Side-chain changes in a minibinder against an S1 motif domain-containing protein

The starting design was a 64-residue minibinder that rested two helices against an S1 motif domain-containing protein. All structures and binding changes reported here are computational predictions rather than observations.

Target sequence: MRQGVLMLTDHQECRVTVTAVAPVGVLVDADGDEGFIDQAKLPSWWSDVPHVSVGDRLRAVVLDASRTPPRLSALPGDMRRAETLRRTGQ

Starting design: PFPIPEPLTDDQLREFTDEVRAYIEAQGLSAAESHALWAEIRAEYLAVVAEARARERRRRGGGQ

Predicted structure:
């Protein structure tokens, strides 16, 4: 695995795999990089969408790559904002 | 009649979630206290959504 050579960046959209589920959120793998999605950044926190399980793949966006692990979000609103920020980037 | 606000849109939910986070962080709470407050806010929001759905079902006659 190419661990340690891949770096996540803010506003990056990625497809991730859930590696652990806890009440406070979920750990995910983004192509060898670890990430964390807080409970309130999962759609299942705010709706009756089924909660994720280990092994599930989902779309996410990087909120803060400087954290250990990086913080991601699976909320549609965060993905849209990140897309806008990438397009205007600057 | 009991007014029930509509559930939040995706953009509104993003902003609401960020505002709640900032509010909770500003309170200087322990991790356990913060988690409990998040859970209370979640429960209140889900109750709003559930009531909105029940009201819509009664309006259409499907929830009788």
């Amino acid at each position: 695995m190419r661990q340690g050579v891949l770096m996540l960046t803010d506003h990056q959209e990625c497809r991730v795999t859930v590696t652990a589920v806890a009440p406070v959120g979920v750990l995910v793998d983004a192509d060898g990089d670890e990430g964390f999605i807080d409970q309130a950044k999962l759609p299942s926190w705010w709706s009756d969408v089924p909660h994720v399980s280990v092994g599930d793949r989902l779309r996410a966006v990087v909120l803060d790559a400087s954290r250990t692990p990086p913080r991601l979000s699976a909320l549609p609103g965060d993905m849209r904002r990140a897309e806008t920020l990438r397009r205007t980037g600057q | 009649p009991f007014p029930i606000p509509e559930p939040l849109t995706d953009d509104q939910l993003r902003e609401f979630t960020d505002e709640v986070r900032a509010y909770i962080e500003a309170q200087g709470l322990s991790a356990a206290e913060s988690h409990a407050l998040w859970a209370e806010i979640r429960a209140e929001y889900l109750a709003v959504v559930a009531e909105a759905r029940a009201r819509e079902r009664r309006r259409r006659g499907g929830g009788q």

The interface centred on the target's helical W46, which was surrounded by binder L13, F16 and T17 from the first helix and W38, Y45 and L46 from the second. Binder R42 lay against the adjacent target W45. Further out, binder D11, D18, R21 and R53 formed salt bridges with target R80, K41, D38 and D48, respectively. All changes were made in the binder, and each mutant was compared with its parent, the best design at that point.

The predicted effect of L13N+L46H on affinity was strongly detrimental. Both leucines had lain against target W46, and with polar replacements the mutant could not be placed reliably. A thinner hydrophobic enclosure of the indole was the likely cause, and the starting design remained the parent.

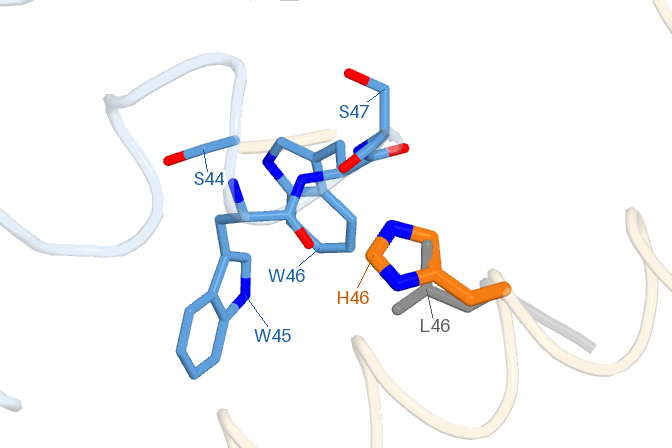
L46H overlaid on the parent's pose near target W45, W46 and S47, with the old side chain gray, the new one orange and target residues blue. In every panel, a dashed line is a polar contact in that particular model; the text follows the consensus of the predictions, so the two can differ.

W38Q+L46A+R53L was marked by a steep fall in computed affinity. Binder W38 had covered target A40 and W46, L46 had also touched W46, and R53 had paired with target D48. Nonpolar surface and a charge pair were removed together, so the loss of a defined binding mode could not be assigned to either.

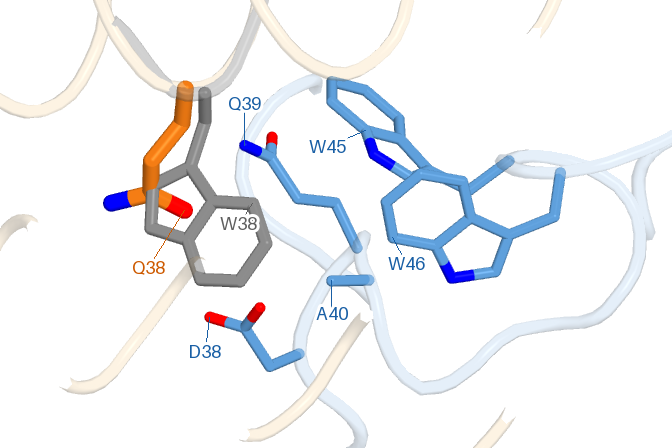
W38Q overlaid on the parent's pose, with target A40, W45 and W46.

With R42Q, the modelled interaction suffered badly. The arginine had lain along target W45 while hydrogen bonding to the backbone of S44 and W45. Glutamine can also donate hydrogen bonds, but it is shorter and uncharged, and this change alone left the complex ill defined. The site appeared to need arginine's reach and flat guanidinium group.

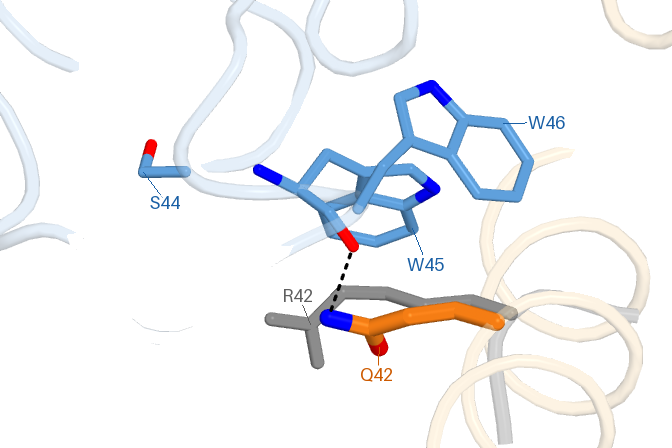
R42Q beside target S44, W45 and W46.

D11T+R14Q+R53W was predicted to leave the binder much less able to bind. It eliminated the salt bridges to target R80 and D48 and shortened residue 14, which had rested on target G77, D78 and R81. Removing a positive charge near R81 might have offered some relief, but no credible complex emerged.

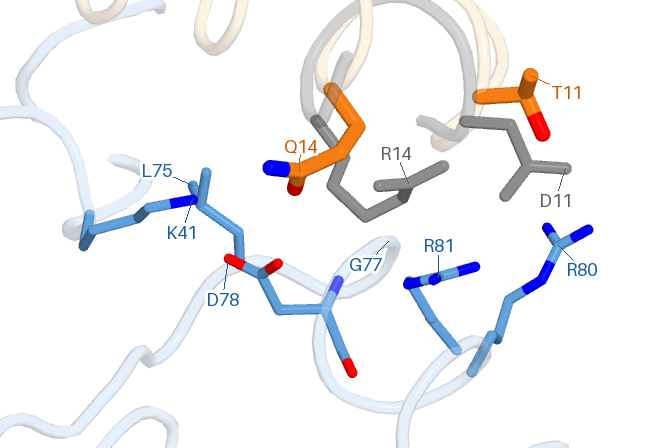
R14Q and D11T overlaid on the parent's pose, with target G77, D78, R80 and R81.

In the model, R14E+R42Q+L46G sharply reduced binding, and the mutant found no settled position. Glutamate could in principle complement target R81 but would also neighbour D78, while glycine removed a contact with target W46 and tends to destabilize helices. Since R42Q was damaging by itself, little could be inferred about these other two changes.

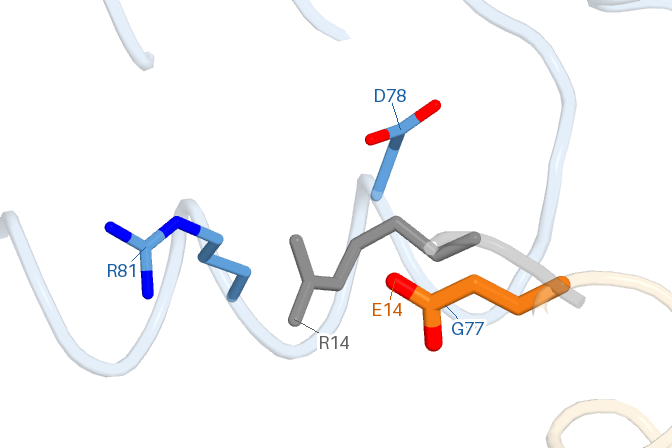
R14E overlaid on the parent's pose, with target G77, D78 and R81.

The D11E+Y45L mutant was expected to bind far less avidly than the parent. Glutamate retained the charge that had paired with target R80 but lengthened the side chain, and leucine replaced an aromatic ring that had met target W46. The binding mode became uncertain, which suggested that geometry mattered at one or both positions.

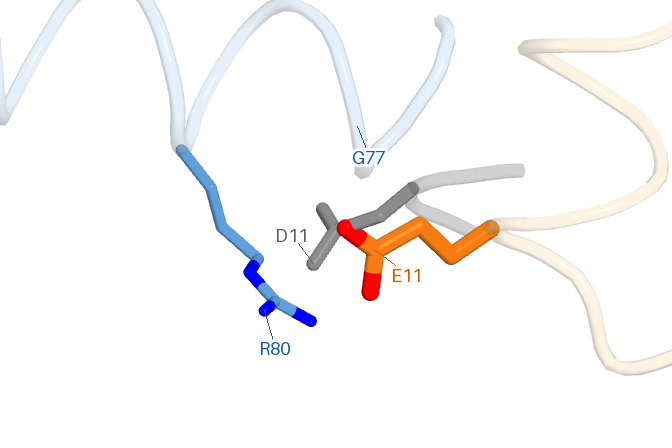
D11E overlaid on the parent's pose, with target G77 and R80.

For D10N+R14Q+F16V, the computed effect on affinity was severely unfavorable. Binder D10 had touched target P76, R14 had covered the residues just beyond it, and F16 had adjoined target W46. The small, branched valine may have opened a gap beside the tryptophan, although there was no dependable structure in which to check this.

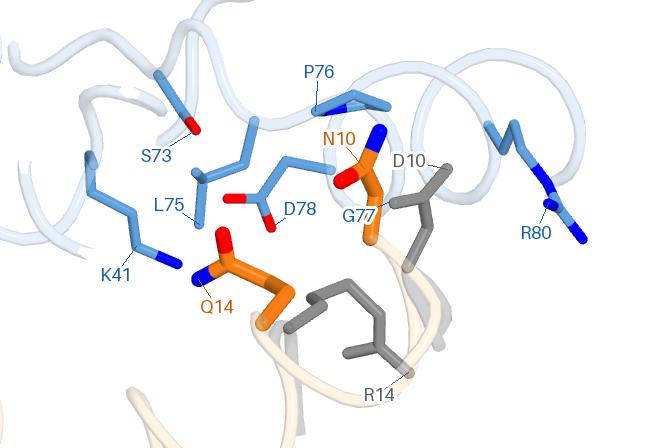
R14Q and D10N overlaid on the parent's pose, with target P76, G77, D78 and R80.

D18Y+R42W+Y45W registered a large drop in predicted affinity and gave no trustworthy pose. Tyrosine gave up the salt bridge to target K41, and the two new indoles replaced side chains already fitted against target W45 and W46. Crowding was plausible, as was the loss of the backbone hydrogen bonds made by binder R42.

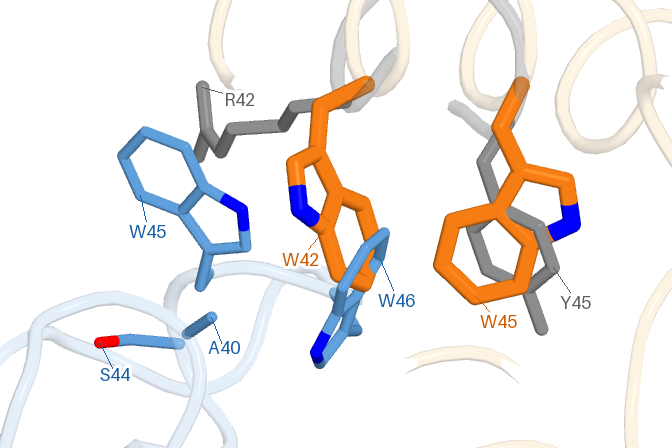
R42W and Y45W overlaid on the parent's pose, with target S44, W45 and W46.

With R21F, the modelled interaction benefited. The salt bridge to target D38 gave way to a phenyl ring lying across D38, A40 and K41. Binder T17 shifted its hydrogen bond from target W46 to K41 and lost touch with A40, and binder L46 no longer met W46. Covering the alanine and the aliphatic parts of its neighbours was apparently worth more than the ion pair. This mutant became the parent.

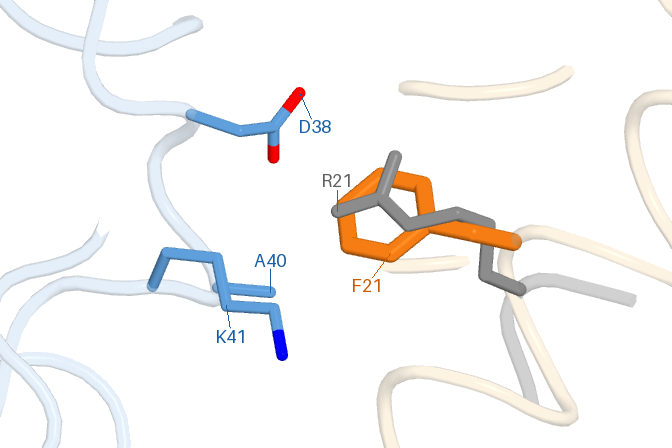
R21F beside target D38, A40 and K41.

R14D+F21H was predicted to make the binder much less capable of binding, and its placement was unresolved. Aspartate offered little surface to target G77, D78 and R81 and brought a negative charge near D78. Histidine put a smaller, more polar ring where phenylalanine had covered target A40. Either could have been responsible.

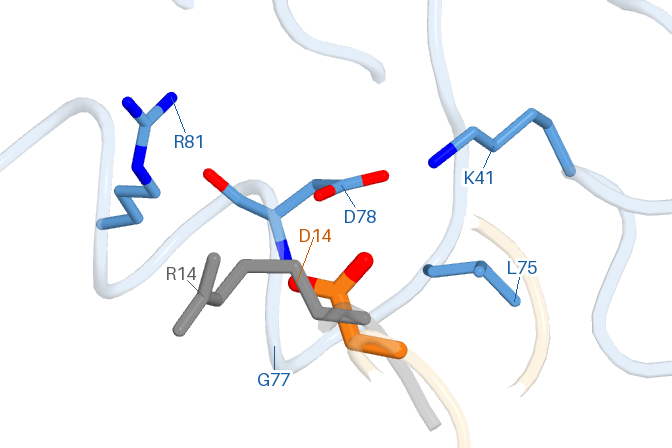
R14D beside target G77, D78 and R81.

I41L+R42K greatly weakened computed binding. Binder I41 touched target W46 in the parent, whereas leucine made no persistent contact. Lysine still lay against target W45 but lacked the hydrogen bonds to the S44 and W45 backbone, and binder D10 lost contact with target P76. Preserving hydrophobicity and charge thus seemed insufficient without the original shapes.

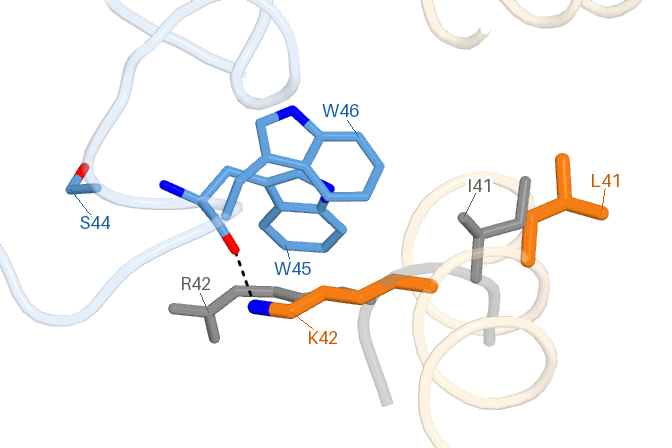
R42K and I41L beside target S44, W45 and W46.

The A39V mutant was expected to bind much less tightly than the parent and had no well-defined pose. The alanine had only grazed target W45, so its contacts did not explain so large an effect. Valine may have been too bulky there, or its β-branching may have disturbed the second helix.

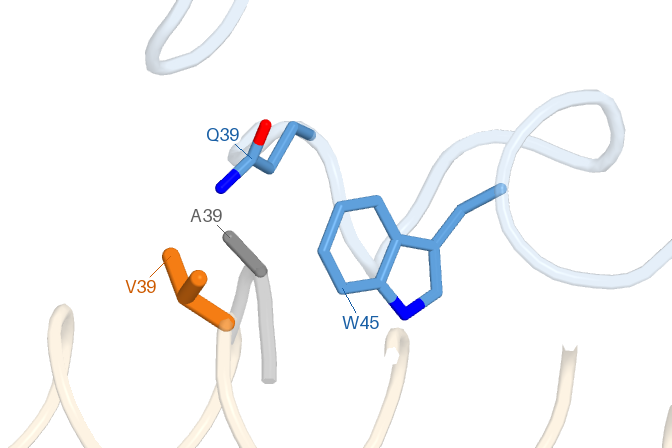
A39V beside target Q39 and W45.

The predicted consequence of R53E for affinity was highly detrimental. It turned the salt bridge with target D48 into a potential meeting of two carboxylates. Repulsion was a reasonable explanation, although the modelled complex was too uncertain to show it.

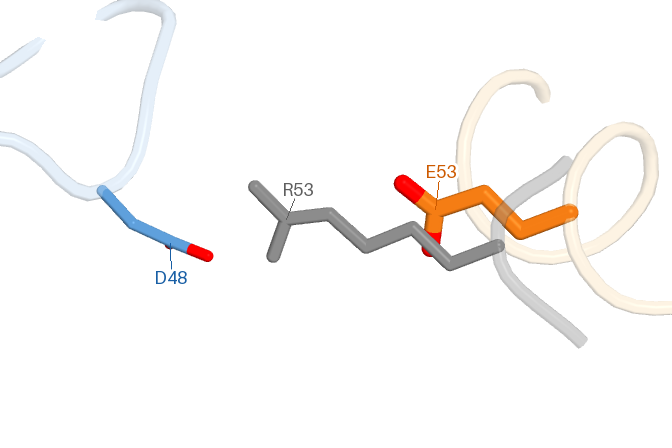
R53E beside target D48.

L29M+G63R registered a rise in computed affinity. Residue 29 lay in the loop between the helices and residue 63 near the end of the second, and neither touched the target consistently before or after. The contacts therefore did not account for the gain. Both changes joined R21F in the new parent.

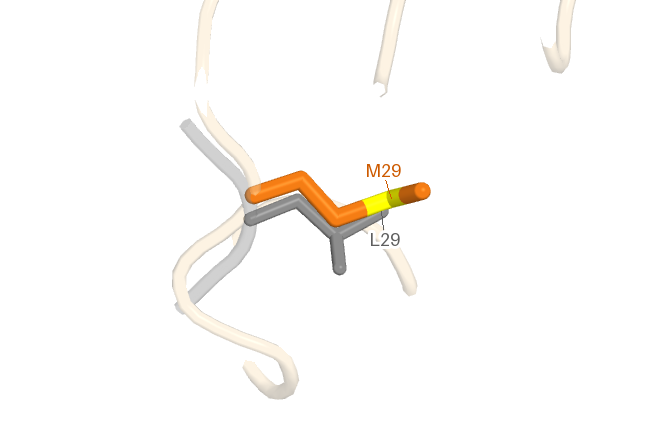
L29M, with no target residue near enough to be drawn.

With D11G+T17K+R42K, the predicted interaction deteriorated greatly, and no stable arrangement was found. Glycine removed the salt bridge to target R80. Binder T17 had touched target W46 and hydrogen bonded to K41, so a lysine there would have brought bulk and a like charge. The lysine at 42 had already failed to make arginine's backbone bonds in an earlier mutant.

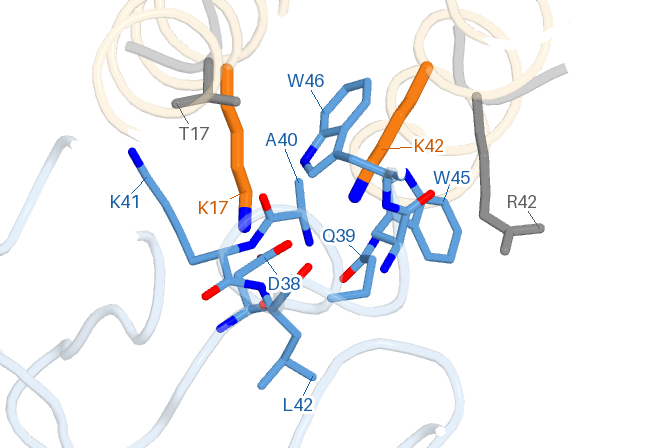
T17K and R42K overlaid on the parent's pose, with target K41, W45 and W46.

R42N+Y45L was predicted to leave the binder far less able to engage the target, again without a reliable pose. Asparagine was probably too short to reach the backbone of target S44 and W45, and leucine withdrew an aromatic partner from target W46. Their separate contributions were unknown.

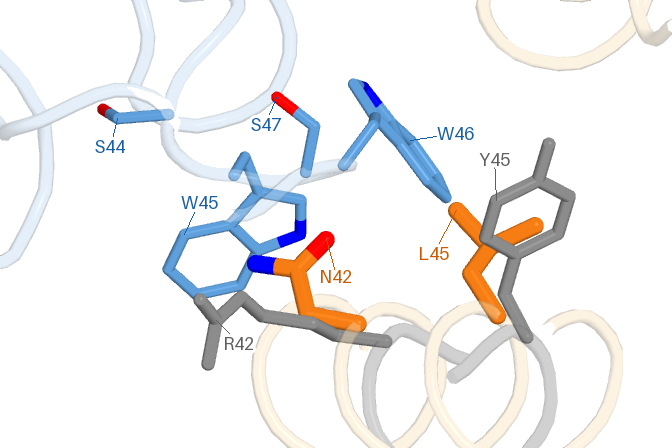
R42N and Y45L overlaid on the parent's pose, with target S44, W45 and W46.

In the model, P3H+P5S+R14Y strengthened binding. Residues 3 and 5, in the N-terminal loop, remained without lasting target contacts. Tyrosine covered target G77, D78 and R81 as arginine had, but without a positive charge beside R81. Binder R42 exchanged its backbone hydrogen bond with target S44 for one with S47, binder L46 came to rest on S47, and binder H35 lost a hydrogen bond to target Q39. A large neutral ring plausibly suited this mixed-charge patch, where the smaller glutamine, glutamate and aspartate had appeared only in poorer mutants, but R14Y was never tested alone. All three changes were kept.

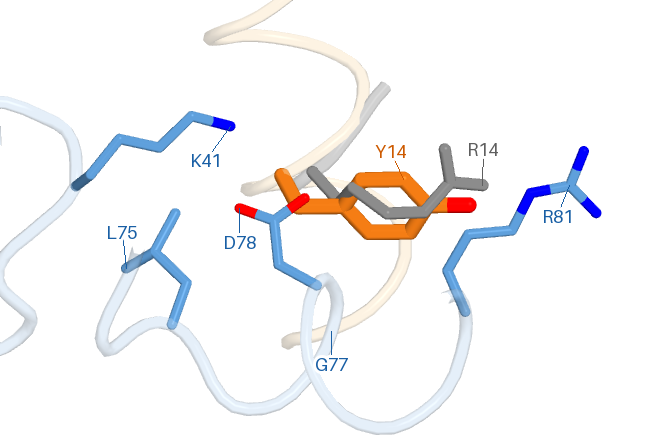
R14Y beside target G77, D78 and R81.

The best design overall carried P3H+P5S+R14Y+R21F+L29M+G63R. It had a confidently modelled interface and was predicted to bind far better than the starting design.

Final design: PFHISEPLTDDQLYEFTDEVFAYIEAQGMSAAESHALWAEIRAEYLAVVAEARARERRRRGGRQ

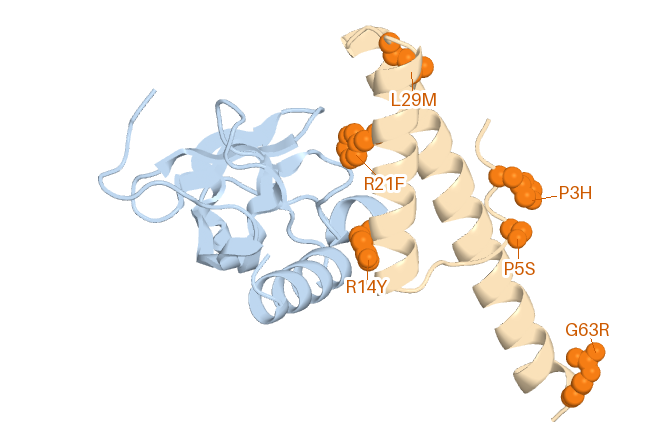
The final complex, with the target pale blue, the binder pale orange and side chains that differ from the start shown as orange spheres.

Taken together, the predictions favored a close, largely hydrophobic enclosure of target W46 by binder L13, F16, T17, W38, I41 and Y45, with L46 alongside on target S47. They favored arginine at 42, lying on target W45 and bonding to the nearby backbone, and a small residue at 39. On the first helix they favored phenylalanine at 21, over target D38, A40 and K41, and, less certainly, tyrosine at 14, over G77, D78 and R81. Aspartates at 10 and 11 complemented target R80, and another at 18 complemented K41, although none was tested in isolation.

The predictions argued against replacing R42, even with lysine, against valine at 39, and against an acid at 53 near target D48, although the R53 salt bridge was not among the final contacts. Smaller or more polar side chains around target W46 also appeared best avoided, with the reservation that this evidence came from combined changes.